The surface this binder covers is a mixed one, made of short strands, neighboring loops and a helical face where acidic and nonpolar side chains sit together. It belongs to a YokU family protein from Bacillaceae, and the binder is a helical miniprotein of 91 residues.

Target sequence: MQCKWCNSVNAFDSLEPAYWELPDGTRAVEMKDVPSIKCPDCDMVYIEEDMIEKIETHLMLINTKNLGATFTFKEFMDQPTLLKKNYFALNENS

Starting binder: NRELRELLEAFLEWRRARLRRAEEAADNDEALLGLLLSGRTENEAKRYLRLIERQPSTESRKEAVRRILQERDDARESRMRSVIAAAEAEQ

Every complex here is a model, and every binding outcome is a prediction drawn from those models, with nothing measured. Each mutant is built on the baseline, meaning the best design so far, and compared with it. Mutations always refer to the binder.

We begin with A75N, in the binder's fourth helix, where the alanine has no steady contact with the target. Predicted affinity for this mutant goes down. The asparagine only brushes the target's E49, so it may be bringing a polar group to the interface without a good hydrogen-bonding partner.

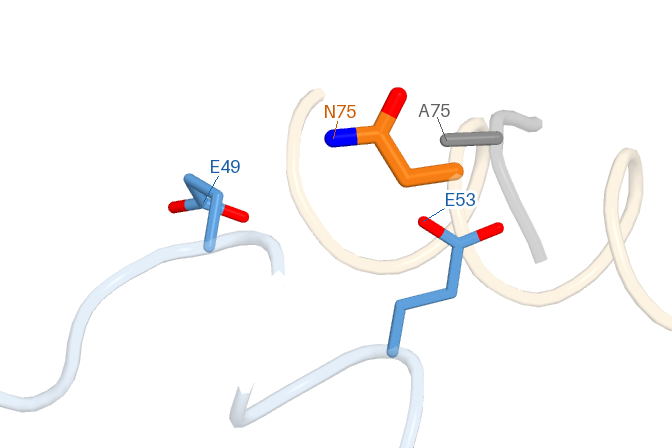
A75N beside the target's E49 and E53, with the old side chain in gray, the new one in orange and target residues in blue. Throughout, dashed lines are the polar contacts of just the one model drawn; the description keeps to bonds found in a majority of the models.

R40I changes a loop residue whose backbone hydrogen-bonds to the backbone of the target's Y19. The mutant's affinity is estimated to be lower than the baseline's. That bond survives, but the binder's E44 loses its hydrogen bond to the target's W5, and the binder's Y48 slips off the same ring. A β-branched residue may bend the loop differently and shift the helix that follows.

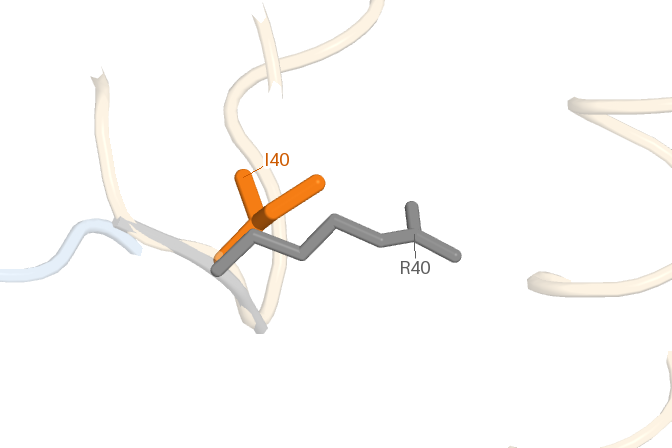
R40I, with no target residue close enough to be drawn.

In the second helix, L37E replaces a leucine that rests against the target's Y19. The interaction is predicted to weaken. Glutamate hardly reaches the tyrosine, and a charged group is probably a poor substitute for leucine as cover for an aromatic ring.

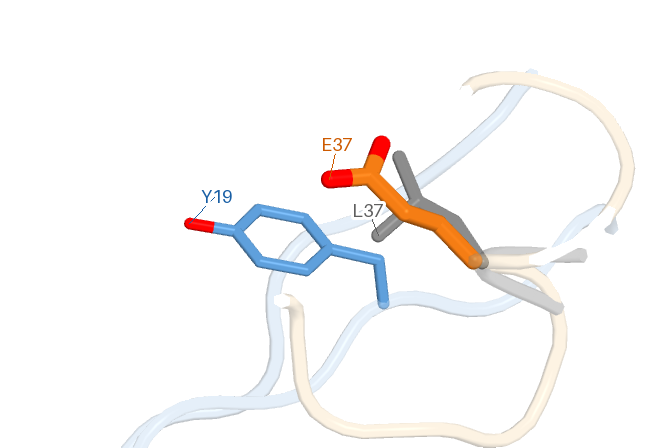
L37E and the target's Y19.

L4A/E44Q changes the first and third helices. The binder's L4 grazes the target's L61 and L83, while its E44 forms a salt bridge with the target's K4, hydrogen-bonds to W5 and lies against W5, M44 and Y46. Predicted affinity falls. The alanine has no steady contact, and the glutamine keeps only the packing with W5. Losing the carboxylate's partners is a likely cause, though the two mutations cannot be separated.

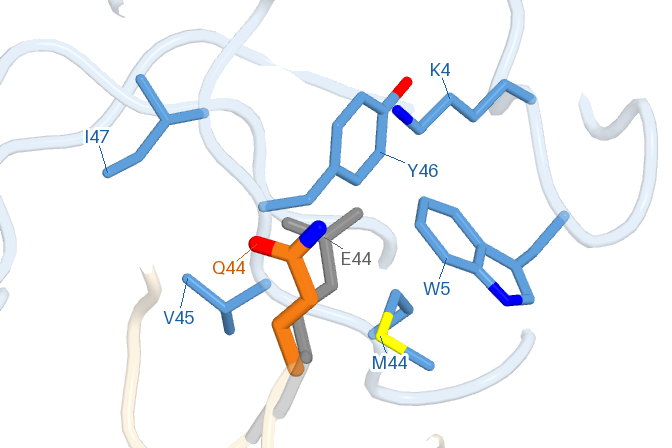
E44Q among the target's K4, W5, M44 and Y46.

R76N shortens a fourth-helix arginine that lies along the target's E56. Estimated affinity is below the baseline's. The asparagine hydrogen-bonds to E56 and touches the target's M60, and the binder's R79 gains a hydrogen bond to T57, while its T41 leaves the target's I47. The new bonds may not repay the loss of a long, positive side chain beside an acidic helix.

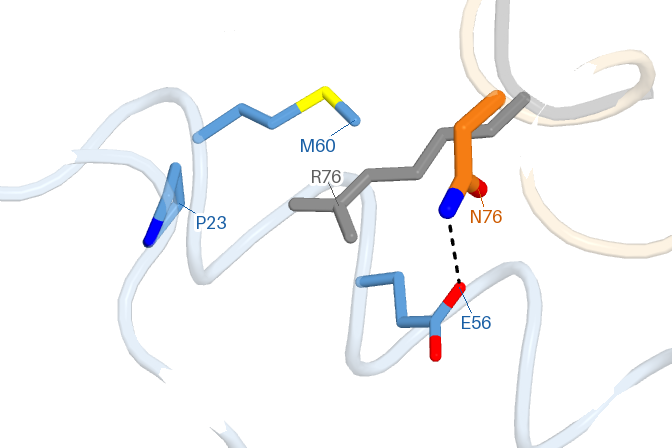
R76N with the target's P23, E56 and M60.

F11W/A75L enlarges residues in the first and fourth helices, neither of which has a steady target contact. The modeled interaction strengthens, and this mutant becomes the baseline. The tryptophan reaches the target's P23, and the leucine lightly touches E49. The binder's R18 also gains a salt bridge to the target's E21, and its S38 settles against that glutamate. Aromatic rings pair well with proline, which may explain some of the gain, but neither mutation is tested alone.

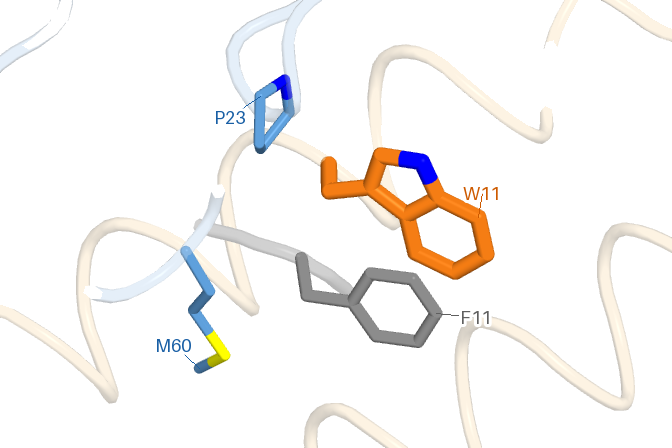
F11W near the target's P23 and M60.

Next is E42I/V83M. The binder's E42, in the third helix, skims the target's Y19, and its V83, in the fourth, sits against T57, M60 and L61. Predicted affinity drops sharply. The isoleucine still only skims Y19, while the methionine contacts the target's Y87 and F88 instead of the helix. The binder's L4 loses M60, its L7 loses D24, and its R79 loses a salt bridge to E56. Methionine may be too long for the valine's spot, although E42I could share the blame.

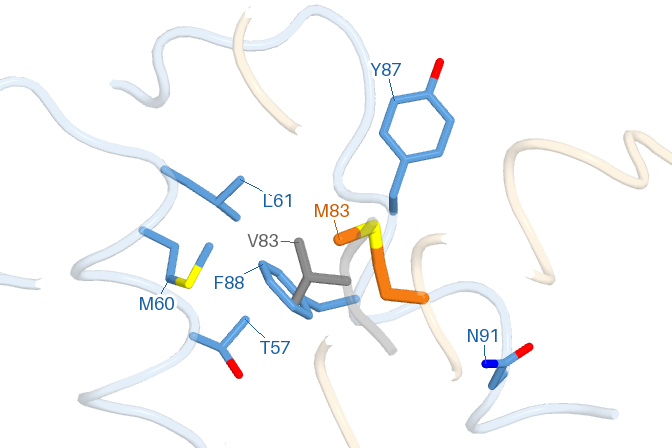
V83M with the target's T57, M60, L61, Y87 and F88.

E3L/L4Y alters the start of the first helix, where the binder's E3 just reaches the target's L82 and its L4 now leans on M60. Affinity is estimated to be far lower than the baseline's. The new leucine finds no steady partner, and the tyrosine lies against the target's L83 instead of M60. Giving up M60 may matter, but these small shifts do not fully explain so large a loss.

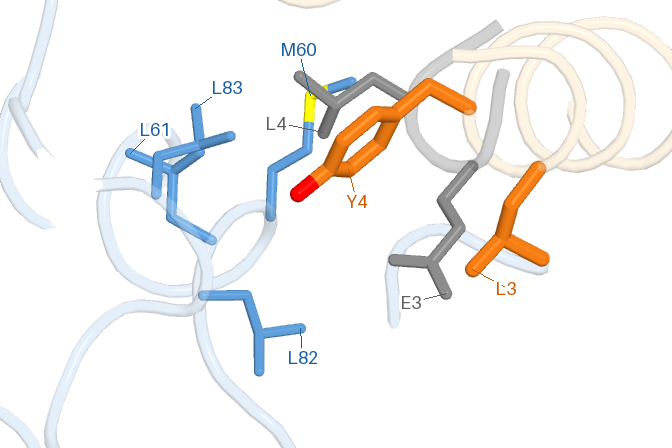
E3L and L4Y near the target's M60, L61, L82 and L83.

W14I replaces a first-helix tryptophan that presses against the target's E21 and G25. The interaction is predicted to strengthen, so W14I joins F11W and A75L in the baseline. The isoleucine makes only glancing contact with the target's P23, D24 and G25. Elsewhere, the binder's L75 settles against E49, and its R72 reaches I52 but comes close to the like-charged K4. The binder's R72 and R79 lose salt bridges, and its L4 leaves M60. The contacts offer no clear explanation, though a smaller side chain may let the helix sit more comfortably against this loop.

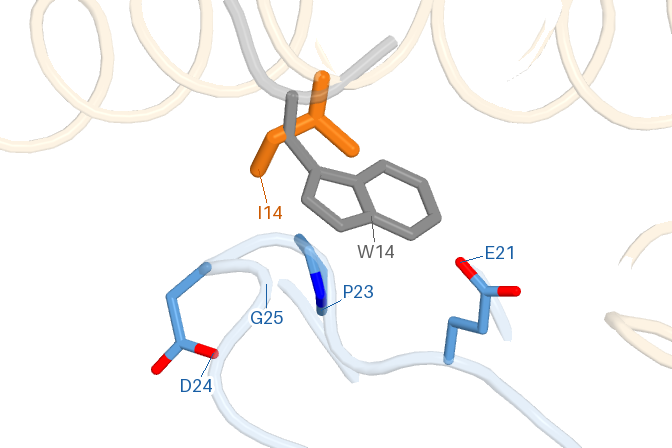
W14I beside the target's E21, P23, D24 and G25.

R76N/R79F removes two arginines from the fourth helix. In this baseline, R76 hydrogen-bonds to the backbone of the target's E21, touches P23 and forms a salt bridge with E56, while R79 lies along E53 and E56 and hydrogen-bonds to T57. Predicted affinity falls steeply. The asparagine hydrogen-bonds to E56, and the phenylalanine meets the target's T57 and F88. The binder's L7 loses P23 and D24, and its R21 replaces R18 as the partner of the target's E21. As with R76N alone, taking positive charge away from an acidic face is a plausible cost.

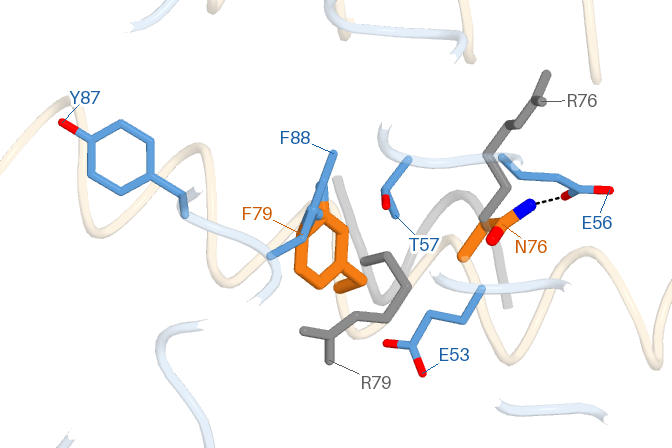
R76N and R79F, with the old binder laid onto the new pose, near the target's E53, E56, T57, Y87 and F88.

I14Y puts a ring back where the isoleucine brushes the target's P23, D24 and G25. The estimate for this mutant is far below the baseline's. Tyrosine hydrogen-bonds to the target's E21 and lies against E21 and G25, much where tryptophan sat. Both aromatics make firmer contact than isoleucine yet fare worse, suggesting that bulk here interferes with the overall fit.

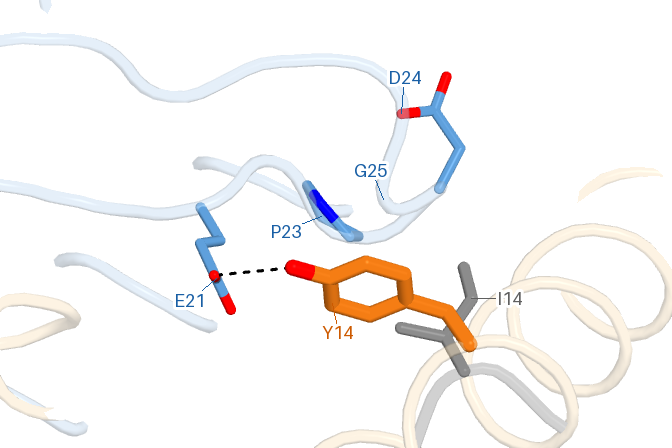
I14Y beside the target's E21, P23, D24 and G25.

L7M/T41L changes a first-helix leucine that touches the target's P23, D24 and M60, and a loop threonine that hydrogen-bonds to the backbone of V45 while resting on V45 and I47. The modeled interaction weakens greatly. Methionine keeps only M60. The new leucine spreads over the target's E16, A18, V45, Y46 and I47, but has no hydroxyl for the hydrogen bond. The binder's L37 and R40 both lose hold of the target's Y19, and its L51 leaves W5. The larger residue may be prying the loop off the strands, though L7M could contribute.

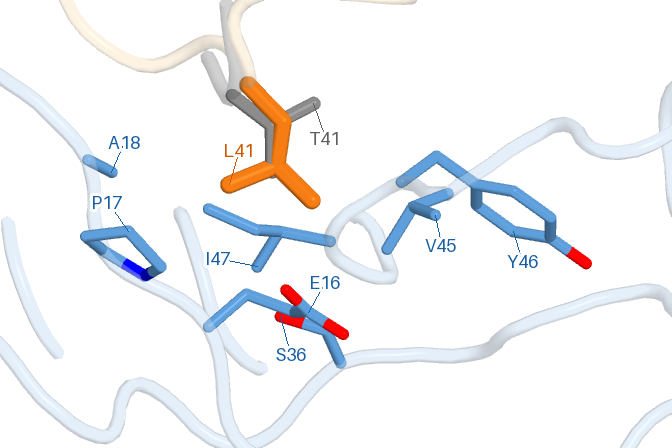
T41L among the target's E16, A18, V45, Y46 and I47.

T41V/N43W changes the same threonine along with the binder's N43, in the third helix, which hydrogen-bonds to the backbones of the target's D43 and V45 and touches M44 and V45. Predicted affinity goes down a long way. Valine contacts the target's E16, V45 and I47, and tryptophan covers D43, M44 and V45 while still bonding to D43. Neither bonds to the V45 backbone, and the binder's E44 loses W5. Extra nonpolar contact seems a poor trade for satisfying this strand's polar backbone.

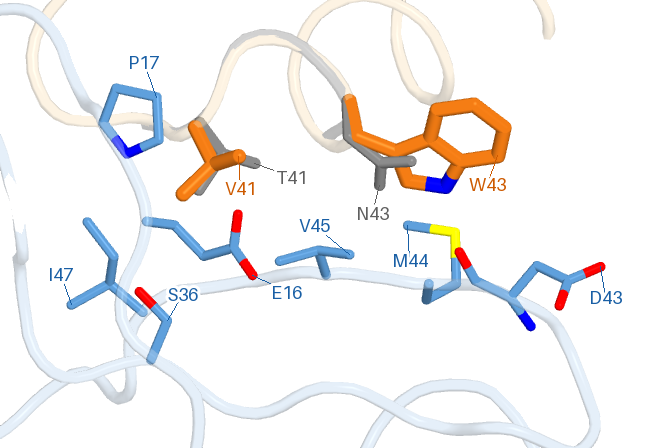
T41V and N43W with the target's E16, D43, M44, V45 and I47.

N43S changes that asparagine alone, with its backbone bonds to the target's D43 and V45. Affinity is estimated to be much lower than the baseline's. Serine keeps the V45 bond and touches the target's M44, but the D43 bond is gone. The binder's E44 again loses W5 and its S38 loses packing with E21, although its R79 gains salt bridges to E49 and E56. Asparagine's amide can both donate and accept across the strand edge, and serine and tryptophan each appear to do only part of that job.

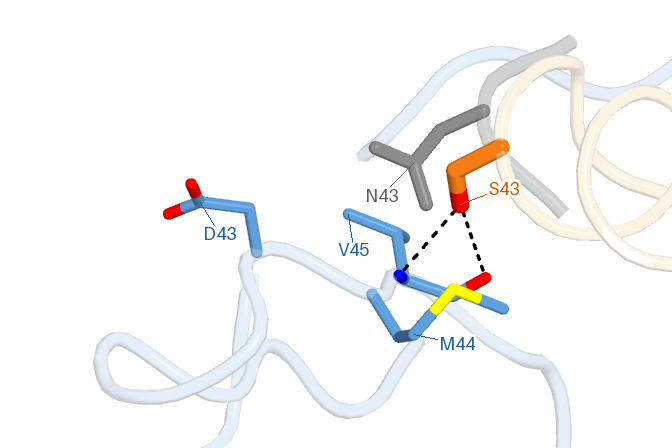
N43S with the target's D43, M44 and V45.

E44M/V83L replaces the glutamate that pairs with the target's K4 and W5, and the valine that rests on T57 and M60. The interaction is predicted to weaken. The methionine keeps the packing with the target's W5, M44 and Y46, but neither the salt bridge nor the hydrogen bond, and the leucine keeps only M60. The binder's R47 and L51 also leave W5, with R47 bonding to the target's C42 backbone. Together with E44Q, this hints that the charge matters, though each came with a second mutation.

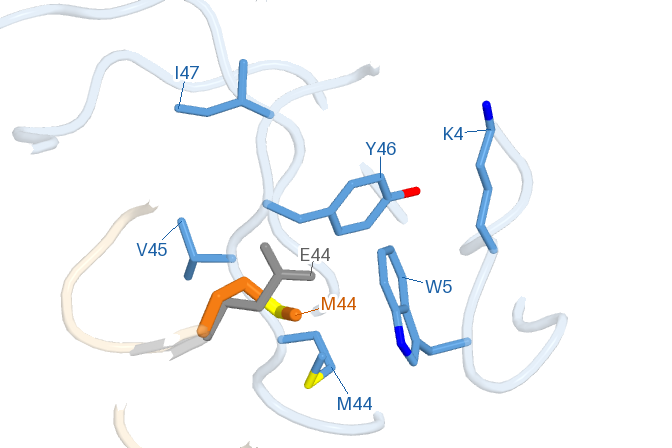
E44M among the target's K4, W5, M44 and Y46.

I14E/S38M changes the isoleucine at the edge of the target's P23 to G25 loop, and a loop serine that touches E21 and hydrogen-bonds to its backbone. Predicted affinity drops heavily. The new glutamate sits close to the target's E21, like charge against like. The methionine reaches Y19, W20, E21 and A28 but gives up the hydrogen bond, and the binder's R40 loses its backbone bond to Y19. Repulsion and a displaced loop could each be responsible.

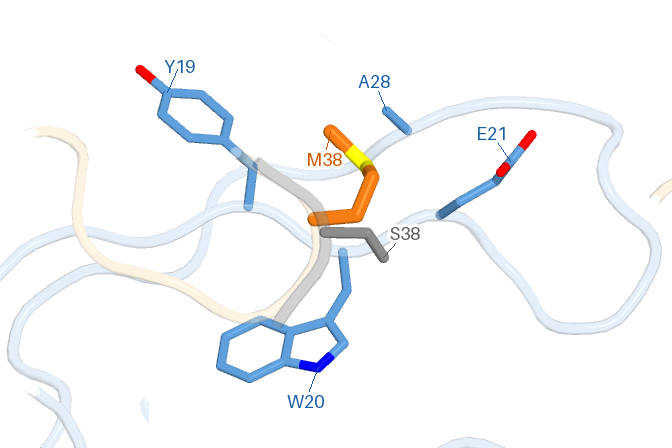
S38M with the target's Y19, W20, E21 and A28.

L7I swaps the leucine touching the target's P23, D24 and M60 for its isomer. Estimated affinity is close to the baseline's, and the baseline stays as it is. Isoleucine keeps only M60, while the binder's M80 picks up P23, which may make up the difference.

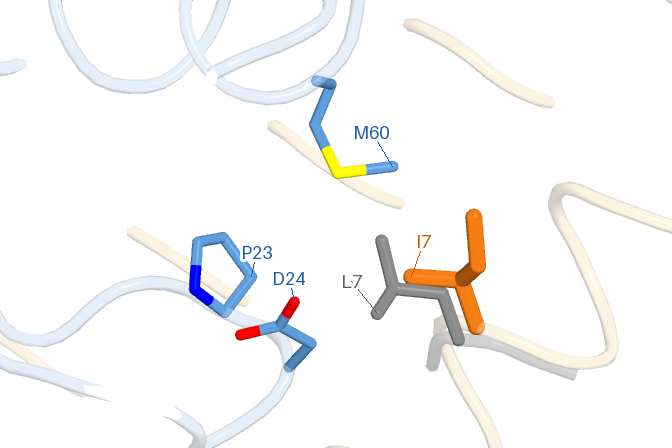
L7I with the target's P23, D24 and M60.

The best design overall is F11W/W14I/A75L, with a confidently modeled interface and predicted binding far better than that of the starting binder.

Final binder: NRELRELLEAWLEIRRARLRRAEEAADNDEALLGLLLSGRTENEAKRYLRLIERQPSTESRKEAVRRILQERDDLRESRMRSVIAAAEAEQ

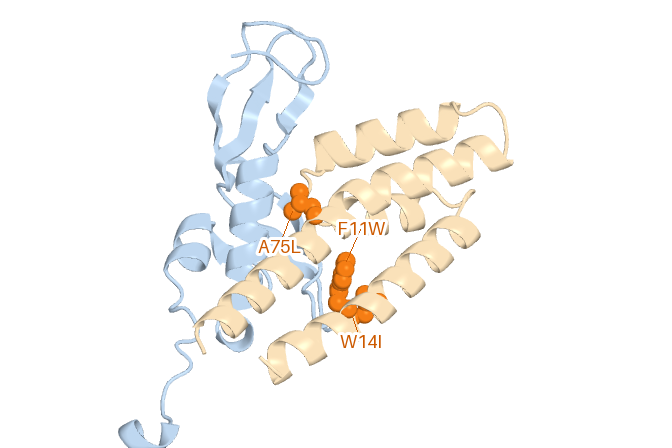
The final complex, with the target in pale blue, the binder in pale orange and the side chains that differ from the start as orange spheres.

Along this target's strands, the predictions favor precise polar contacts. The binder's S38, T41 and N43 supply hydrogen bonds to the target's backbone at E21, D43 and V45, while its G39 and R40 pair backbone to backbone with Y19 and its L37 covers that tyrosine. The evidence is clearest for asparagine at 43 and leucine at 37, where single mutations lower predicted affinity. Beside them, the models prefer glutamate at binder position 44 for the target's K4 and W5, with the binder's R47, Y48 and L51 gathered around the tryptophan.

Against the target's acidic helix, they favor arginines at binder positions 76 and 79 and leucine at 75, with the binder's M80 and compact V83 on the target's M60. At the P23 loop, they favor tryptophan at binder position 11, which arrived together with L75, leucine or isoleucine at 7, and a modest aliphatic residue at 14.

The predictions argue against aromatic bulk or negative charge at binder position 14, isoleucine at 40, and trading backbone hydrogen bonds for larger greasy side chains. Several mutants touch more of the target and still fare worse, so in these models a well-matched contact counts for more than an extra one.